The surface this antibody Fv covers is a stretch of helices and loops where charged side chains mingle with aromatic and aliphatic ones. It belongs to Cmr5, a CRISPR type III-B/RAMP module-associated protein from a Euryarchaeota archaeon.

Target sequence: MGTTSKAIEMIDEVKKIMKIIDGNKDINKDIEESVLARIRSFPSMLQSSGLAPSLAYLLSKSDNNSYEKLWRGEKPSGKKKEELGYTIYLYVVVKFIKNEFGYEVEKWEDLIKFLREMDESKENSGVIHQFLLEFLTEFKKIGEATLEG

Starting design: VH: EVQLQESGPSLVKPSQTLSLTCSVTGDSKNKDNWSWIRKFPGNKLEYMGYIEPFHFELYHPSLKSRISITRDTSKNQYYLQLNSVTTEDTATYYCARQNLLYWGQGTSVTVSS VL: DIVLTQSPATLSVTPGDSVSLSCRASQSALNFPHWYQQKSHESPRLLIKYTKELDSGIPSRFSGSGSGTDFTLSINSVETEDFGMYFCQQPLYGGITFGGGTKLEIK

Computed backbone of the complex, before any changes:
């Protein structure tokens, strides 16, 4: 499957996540804006700072409980709209990595282990960085076209 | 401690649809990706596809036109449908958990007139 | 898709022998391949993940090595319960594939 198709499918999943987050329309719009902010800014951070530091930043802004709920297909429990936006974007990034490379990352502790491995293994980190950057660049194009209208 | 059990018919006629069920018991809180794999006579393994949270699917390209993988989270069950089977679809079918495959027992399916 | 070629197809040994099973990839699989064991009348069982990491509960007589395109599963002093099929598998690029298997049988 091509990178554009993967990006379209991932945008569709983001839209499904938004539907699961029941609430008033204004709360969902704020979360969508937070996701879009990450979509716009993260590829540059990934390019300049590398894989492990960029992921560590996303983790520091994300909610552990909501992250694990997303992997279970459940409504995230957090109320902070920016934090949920970061958590949804982190989920997108890590899901791409899992789908392409087969890592176990659904639990927060597994994600921490993965981050340590990326800091320790330059070979795998470099390949993952290249594929992730290519995907997220395409994801940004699709997200900007479909989430803002 | 998670247990996977495949079920369905052991004999299917050519041109029919093969329908299999994977039932998950044990740690029901673990709603991971679920995969279907088959083992042909002669021990060749083929990864057929999987389903993710929010019902996204990924299928092997050679099967895409006739395969469907679905789930019912209320029953903790996962389903394989393979349309228009031929004798070449005779295999043992497994469901498995996650990308690090933790396999069910398998169910043997023969496609024969 | 990355094609995995396992050799030999069959390996006949006496318990106590040490053996090596080969898995070669058509292009680099880095260190991602896994190894599975399938005994007669059983489902496949994960032995080794990421080329060399033993799964929980797997005896230490099993080990894995390699990188890039050449991978090896080694069994130090084969035991009678080790006879069966061994498969390598790679999870990369959305194109999961398996090797053709090596049958380990009693001589």
């Amino acid at each position: 499957m091509g990178t554009t198709s993967k990006a379209i499918e991932m945008i569709d999943e983001v839209k499904k996540i938004m539907k699961i987050i029941d609430g008033n329309k204004d709360i969902n719009k704020d979360i969508e804006e937070s996701v879009l902010a990450r979509i716009r800014s993260f590829p540059s951070m990934l390019q300049s700072s590398g894989l492990a530091p960029s992921l560590a930043y996303l983790l520091s802004k994300s909610d552990n409980n909501s992250y694990e709920k997303l992997w279970r297909g459940e409504k995230p429990s957090g109320k902070k709209k920016e934090e949920l936006g970061y958590t949804i974007y982190l989920y997108v990034v890590v899901k791409f990595i899992k789908n392409e490379f087969g890592y176990e990352v659904e639990k927060w502790e597994d994600l921490i282990k993965f981050l340590r491995e990326m800091d320790e293994s330059k070979e795998n980190s470099g390949v993952i960085h290249q594929f992730l950057l290519e995907f997220l660049t395409e994801f940004k194009k699709i997200g900007e076209a479909t989430l803002e209208g | 401690e998670v247990q996977l059990q495949e079920s369905g018919p052991s004999l299917v006629k050519p041109s029919q649809t093969l329908s299999l069920t994977c039932s998950v018991t044990g740690d029901s809180k673990n709603k991971d990706n679920w995969s279907w794999i088959r083992k042909f006579p002669g021990n060749k393994l083929e990864y057929m596809g999987y389903i993710e949270p929010f019902h996204f699917e990924l299928y092997h390209p050679s099967l895409k036109s006739r395969i469907s993988i679905t789930r019912d989270t209320s029953k903790n069950q996962y389903y394989l449908q393979l349309n228009s089977v031929t004798t070449e679809d005779t295999a043992t079918y497994y469901c498995a958990r996650q990308n690090l495959l933790y396999w069910g027992q398998g169910t043997s399916v023969t496609v024969s007139s | 898709d990355i094609v995995l070629t396992q050799s030999p197809a069959t390996l006949s040994v006496t318990p106590g022998d040490s053996v090596s099973l080969s898995c070669r990839a058509s292009q680099s699989a880095l260190n991602f391949p896994h190894w599975y064991q399938q005994k007669s009348h059983e489902s496949p069982r994960l032995l080794i993940k990421y080329t060399k990491e033993l799964d929980s509960g797997i005896p230490s007589r099993f080990s894995g090595s390699g990188s890039g395109t050449d991978f090896t599963l080694s069994i130090n002093s084969v035991e009678t319960e080790d006879f069966g099929m061994y498969f390598c598998q790679q999870p990369l690029y959305g194109g999961i594939t398996f090797g053709g298997g090596t049958k380990l049988e009693i001589k």

Nothing here is measured; all structures and outcomes are computed predictions. Numbering runs sequentially along each chain, not by an antibody convention. Each variant is made from, and compared with, the best design so far, called the baseline.

What happens with light-chain Tyr93Arg and Gly94Ala in CDR-L3? The tyrosine rests against target Phe131 and shares a backbone hydrogen bond with target Glu100, while the glycine grazes target Asn99.

Result: The pair is predicted to be severely damaging, and the starting design remains the baseline. The variant cannot be placed reliably on the target, so its contacts offer no explanation.

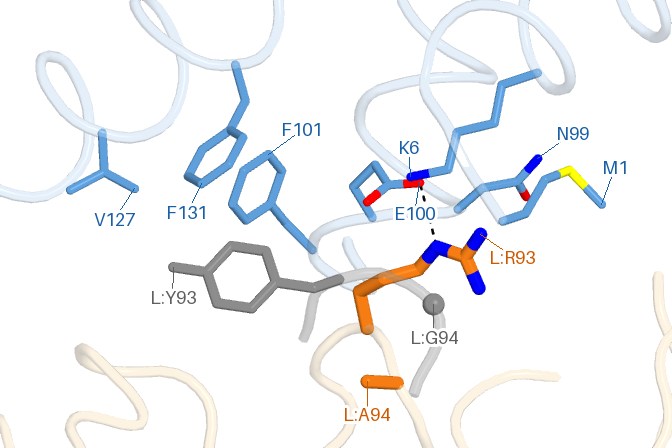
Light-chain Tyr93Arg and Gly94Ala, old side chains gray and new ones orange, with target Asn99, Glu100 and Phe131 in blue. These views use one predicted model apiece and draw its polar contacts as dashes; the description keeps to bonds found in a majority of the models.

What does light-chain Tyr93Arg do alone, replacing the same contact with target Glu100 and Phe131?

Result: The modelled interface deteriorates sharply, again without a trustworthy placement, and the baseline stays. Arginine alone is enough, perhaps because a flexible, charged chain cannot seat the loop as a ring does.

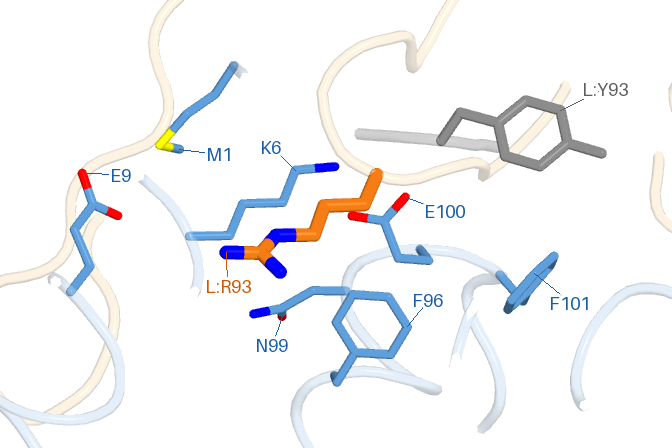
Light-chain Tyr93Arg, overlaid on the earlier design's pose, with target Lys6, Glu100 and Phe101.

How do heavy-chain Pro53Asn and light-chain Leu30Tyr and Asn31Arg fare together? On the target, the proline touches Trp71, the leucine touches Val127, and the outgoing asparagine hydrogen-bonds to Asn124.

Result: The modelled interface improves, making this the baseline. Heavy-chain Asn53 hydrogen-bonds to target Tyr91 and the Trp71 backbone. Light-chain Tyr30 still covers target Val127, while light-chain Arg31 forms a salt bridge with target Glu123 and holds target Asn124 through a backbone bond. Heavy-chain Glu52 trades its proximity to the like-charged target Glu13 for a salt bridge with target Lys98. Better polar pairing probably helps, though no single substitution can be credited.

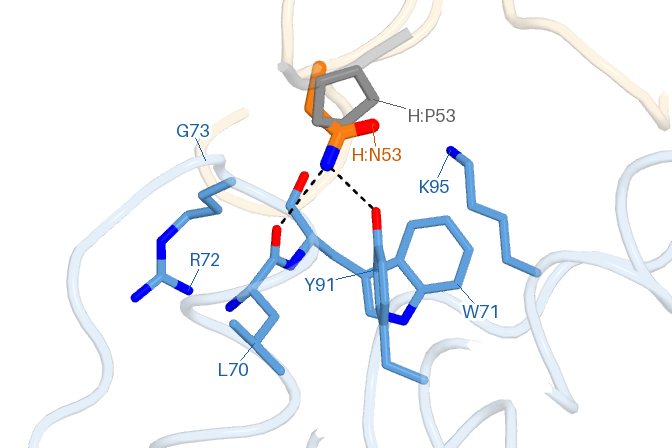
Heavy-chain Pro53Asn with target Trp71, Arg72 and Tyr91.

What follows from heavy-chain Tyr50Leu with light-chain Phe32Tyr and Gly94His? The outgoing tyrosine and glycine only brush target Asn99; the phenylalanine sits among target Phe101, Tyr103, Asn124, Val127 and Ile128.

Result: Predicted to be highly damaging, the set is dropped. No dependable complex emerges. An added hydroxyl may fit that largely nonpolar patch poorly, but either other substitution could be responsible.

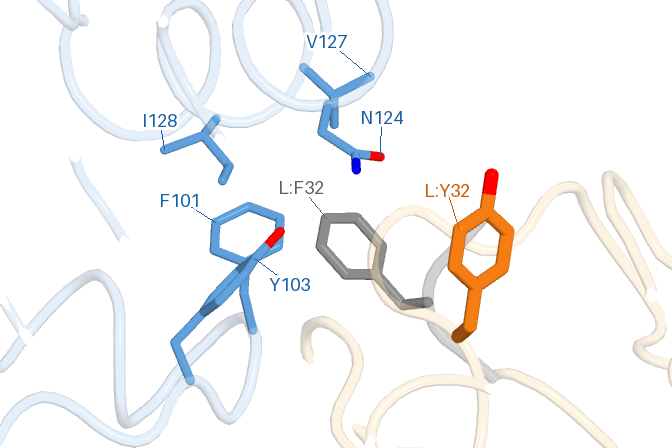
Light-chain Phe32Tyr with target Phe101, Tyr103 and Ile128.

What about heavy-chain Lys31Ser and Asp32Gly in CDR-H1? The lysine forms salt bridges with target Glu104 and Asp110 and lies against target Lys107; the aspartate touches target Arg72.

Result: The pair is predicted to be advantageous and joins the baseline. The serine meets target Glu106, the glycine skims target Trp71, and heavy-chain Gln98 loses its hydrogen bond to target Lys98. With the salt bridges gone, the contacts do not readily explain the gain.

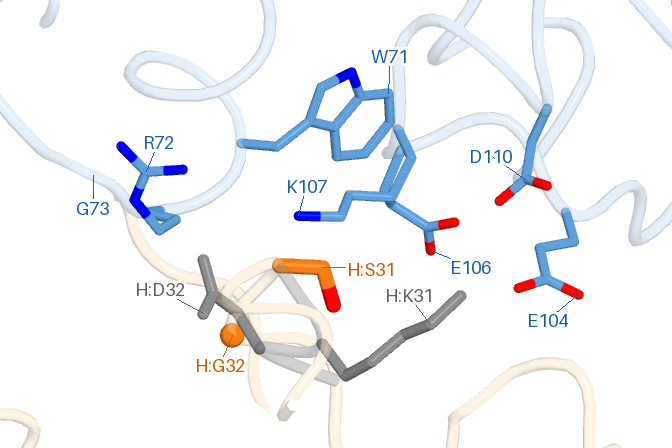
Heavy-chain Lys31Ser and Asp32Gly with target Arg72, Glu104, Glu106 and Lys107.

Where do heavy-chain Ser31Leu and Tyr102Phe lead alongside light-chain Arg31Ser? The heavy-chain serine touches target Glu106, the tyrosine scarcely reaches target Glu104, and the arginine engages target Glu123 and Asn124.

Result: All three carry forward, as the modelled interface improves. The leucine lies against target Arg72 and Lys107, whose hydrocarbon stems plausibly suit it, while the phenylalanine makes no lasting contact. Light-chain Ser31 replaces the salt bridge to target Glu123 with a hydrogen bond, and heavy-chain Gln98 regains target Lys98. Individual contributions remain unresolved.

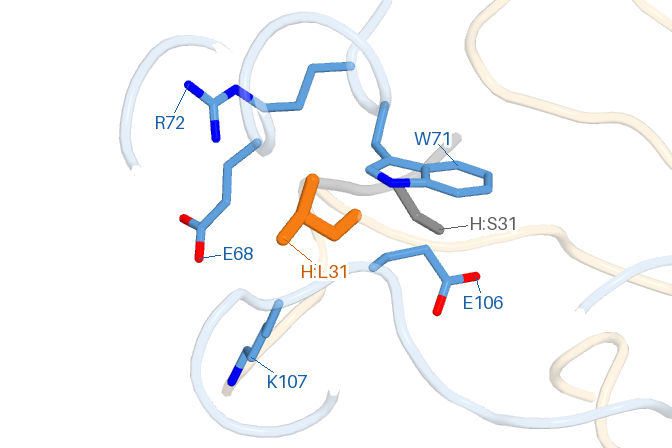
Heavy-chain Ser31Leu with target Arg72, Glu106 and Lys107.

How does CDR-H3 respond to heavy-chain Asn99Arg and Leu101Arg? The asparagine hydrogen-bonds to target Glu104, and the leucine has no consistent target partner.

Result: The substitutions are predicted to be tolerated, with no clear change, so the baseline stands. Heavy-chain Arg99 leans on target Gly102 and Glu104, and heavy-chain Arg101 just reaches the latter. Neither forms a salt bridge, which may be why the added charge brings little.

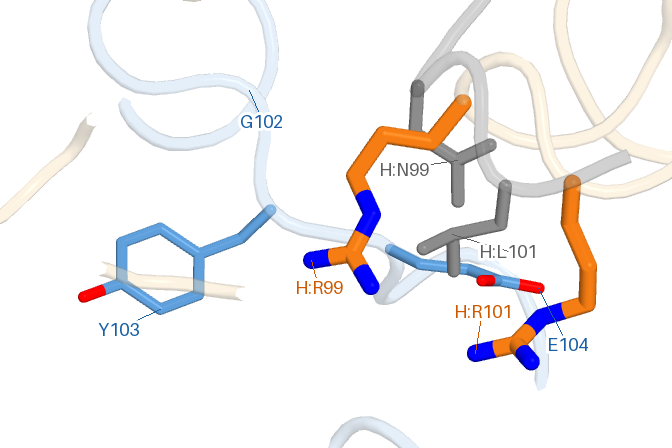
Heavy-chain Asn99Arg and Leu101Arg with target Gly102, Tyr103 and Glu104.

What comes of heavy-chain Asn53Gln with light-chain Tyr30Lys? In this baseline the asparagine rests on target Arg72, and the tyrosine on target Val127 and Phe131.

Result: The modelled interface deteriorates greatly, and neither is kept. The glutamine hydrogen-bonds to target Tyr91 and the Leu70 backbone, but the lysine misses target Phe131, and light-chain Lys52 loses its salt bridge to target Glu123. Placing a charge against nonpolar surface may outweigh the new bonds, although the glutamine cannot be cleared.

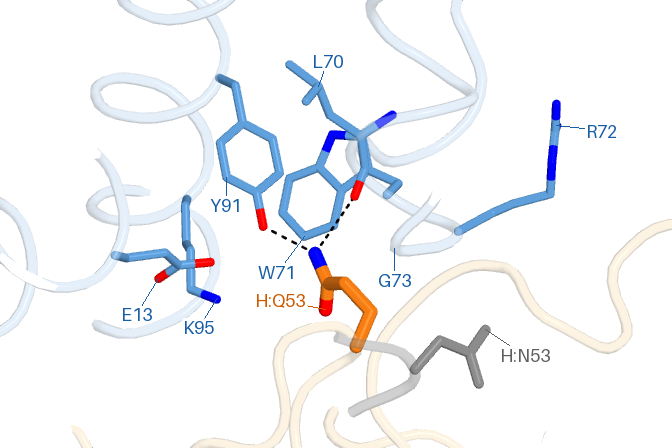
Heavy-chain Asn53Gln with target Leu70, Trp71, Arg72 and Tyr91.

What would you expect from heavy-chain Asn53Ile and Asn99Val plus light-chain Tyr93Asn? On the target, the old residues respectively touch Arg72, hydrogen-bond to Glu104, and engage Glu100 and Phe131.

Result: This variant is predicted to be strongly damaging and is discarded. The valine nestles against target Lys98, Gly102, Tyr103 and Glu104, but the other replacements make only glancing contact. CDR-L3 loses its backbone bonds to target Asn99 and Glu100, a likely part of the cost.

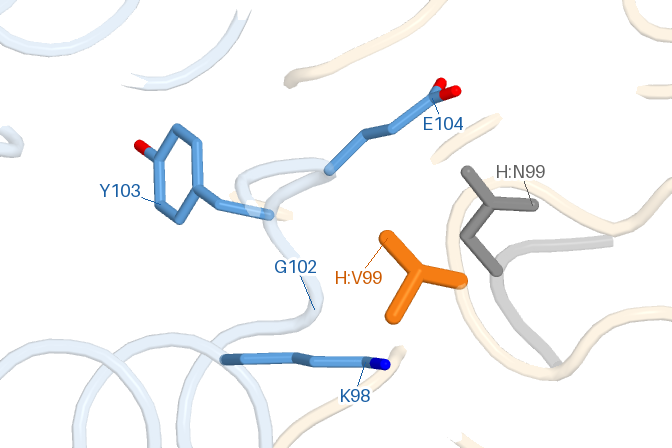
Heavy-chain Asn99Val with target Lys98, Gly102, Tyr103 and Glu104.

What is the effect of heavy-chain Gln98Gly, at a residue that hydrogen-bonds to target Lys98?

Result: Glycine is predicted to be advantageous and enters the baseline. It hardly meets the target, but heavy-chain Asn33 now bonds to target Lys98 and heavy-chain Asn99 to the backbone of target Tyr103. Light-chain Tyr50 gives up its bond to target Gly102. Removing the side chain may let its neighbours settle more closely.

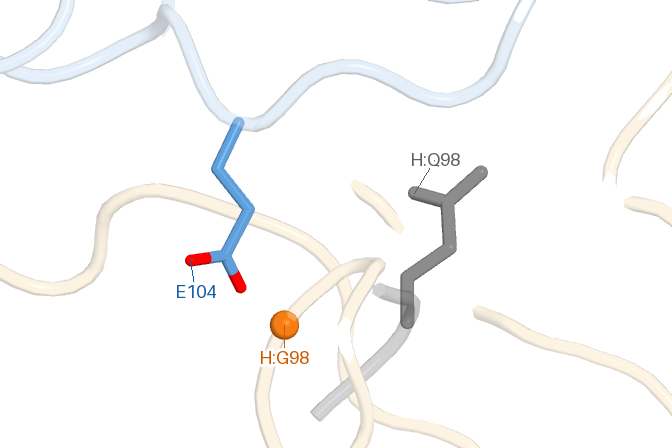
Heavy-chain Gln98Gly with target Glu104, the old binder overlaid on the new pose.

How does light-chain Phe32Ser play out, where the ring contacts target Phe101, Tyr103, Asn124, Val127 and Ile128?

Result: The modelled interface deteriorates steeply, so phenylalanine stays. Serine finds no stable contact, light-chain Ser31 loses its backbone bond to target Asn124, and light-chain Glu53 loses its salt bridge to target Lys122. This lone substitution suggests that the ring both fills the patch and positions nearby residues.

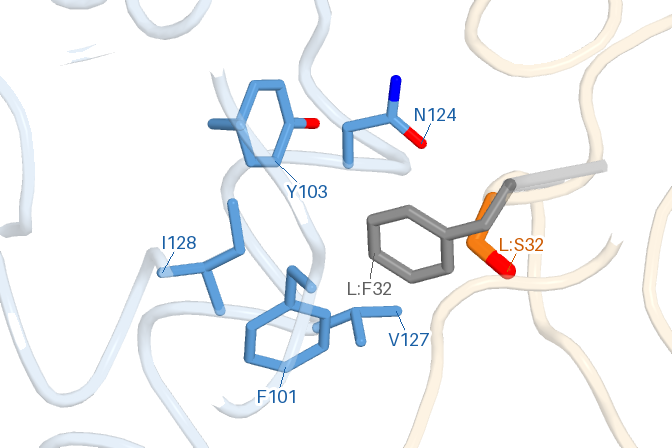
Light-chain Phe32Ser with target Phe101, Tyr103, Asn124 and Val127.

What of heavy-chain Leu100Asn with light-chain Phe32Val and Leu92His? The heavy-chain leucine lies against target Glu104, and both light-chain residues meet target Phe101.

Result: The baseline holds, since the combination is predicted to be very damaging. Its position on the target is uncertain. Reduced hydrophobic cover is a plausible cause, but cannot be assigned to one site.

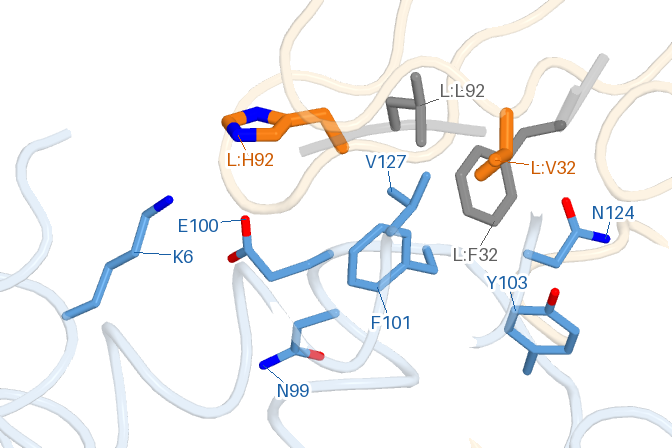
Light-chain Phe32Val and Leu92His with target Phe101, Tyr103 and Val127.

How do heavy-chain Arg97Lys and light-chain Ser31Ala and Tyr93Asn compare with the baseline? On the target, the arginine brushes Glu104, the serine hydrogen-bonds to Glu123 and Asn124, and the tyrosine pairs backbones with Glu100.

Result: The modelled interface deteriorates severely, and the variant is set aside. The lysine and alanine make no persistent contact, the asparagine loses the backbone pairing, and light-chain Tyr30 leaves target Val127. Both CDR-L1 and CDR-L3 appear to loosen.

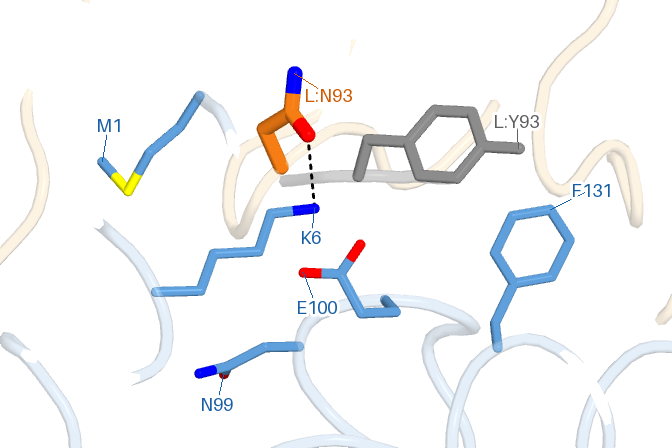
Light-chain Tyr93Asn with target Met1, Asn99, Glu100 and Phe131.

What do heavy-chain Asn33Asp and light-chain Phe32Ile and Tyr93Gln bring? The asparagine bonds to target Lys98, the phenylalanine fills the patch around target Phe101, and the tyrosine pairs backbones with target Glu100.

Result: They are predicted to be deeply damaging and are not retained. The aspartate gains a salt bridge with target Lys98 but sits near the like-charged target Glu106. The isoleucine reaches only target Phe101, and the glutamine loses the backbone bond. Each could contribute.

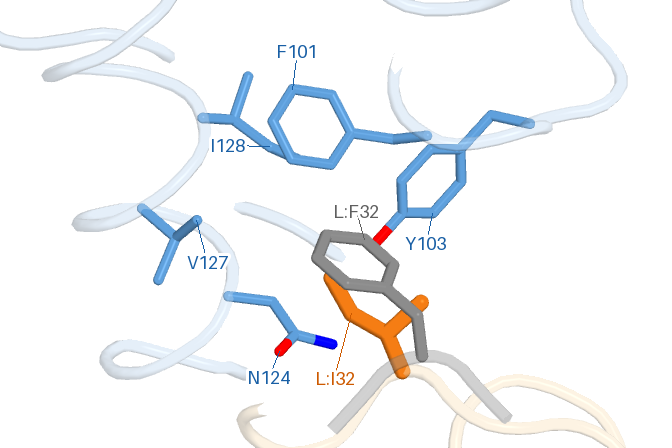
Light-chain Phe32Ile with target Phe101, Tyr103, Val127 and Ile128.

What happens with light-chain Tyr50His and Tyr93Phe? The first tyrosine rests on target Tyr103, and the second makes the backbone bond to target Glu100.

Result: The pair is predicted to be tolerated, about level with the baseline, which is kept. Both contacts survive, and the phenylalanine touches target Phe131, though light-chain salt bridges to target Lys122 and Glu123 disappear. At light-chain position 93, the ring seems to matter more than the hydroxyl.

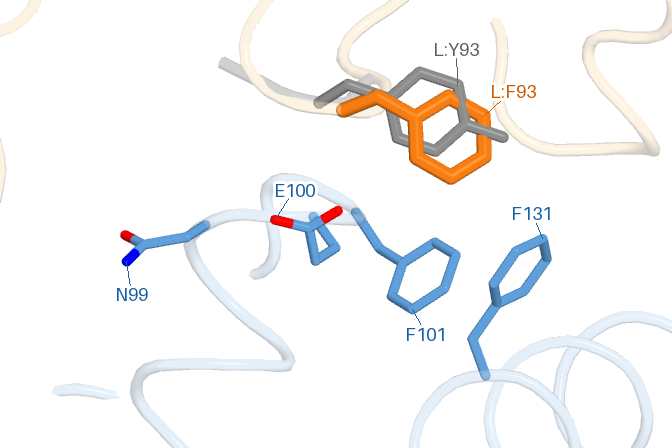
Light-chain Tyr93Phe with target Glu100, Phe101 and Phe131.

The best design overall carries heavy-chain Lys31Leu, Asp32Gly, Pro53Asn, Gln98Gly and Tyr102Phe, with light-chain Leu30Tyr and Asn31Ser. Its modelled interface is confidently placed and improves greatly on the start.

Final design: VH: EVQLQESGPSLVKPSQTLSLTCSVTGDSKNLGNWSWIRKFPGNKLEYMGYIENFHFELYHPSLKSRISITRDTSKNQYYLQLNSVTTEDTATYYCARGNLLFWGQGTSVTVSS VL: DIVLTQSPATLSVTPGDSVSLSCRASQSAYSFPHWYQQKSHESPRLLIKYTKELDSGIPSRFSGSGSGTDFTLSINSVETEDFGMYFCQQPLYGGITFGGGTKLEIK

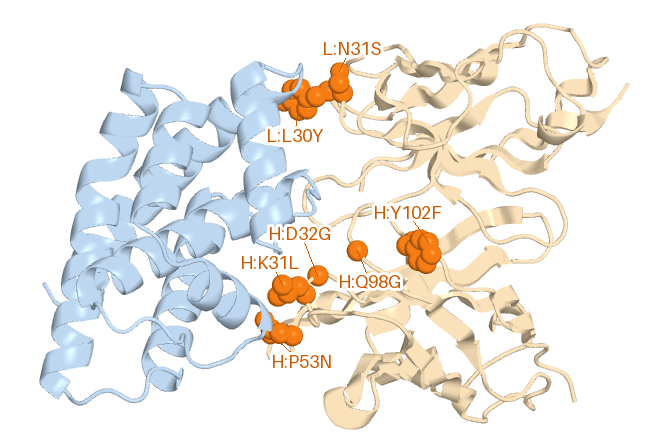
The whole final complex, target pale blue and binder pale orange, with side chains that differ from the start as orange spheres.

So what does this target want from a binder? Most clearly, the predictions favor phenylalanine at light-chain 32, against target Phe101, Tyr103, Val127 and Ile128, and an aromatic residue at light-chain 93, where CDR-L3 pairs backbones with target Asn99 and Glu100. Around these, the favored design has hydrophobic cover from light-chain Tyr30 and Leu92, and a hydrogen-bond donor at light-chain 31 facing target Glu123.

On the heavy chain, the predictions favor glycine at 98, with heavy-chain Asn99 bonding to the backbone of target Gly102 and Tyr103, and heavy-chain Glu52 pairing with target Lys95 and Lys98. Heavy-chain Leu31 and Asn53 supply nonpolar and polar contact near target Trp71 and Arg72, though their support comes from combined substitutions. The predictions argue against serine at light-chain 32 and arginine at light-chain 93 and, less directly, against losing either ring or putting lysine at light-chain 30.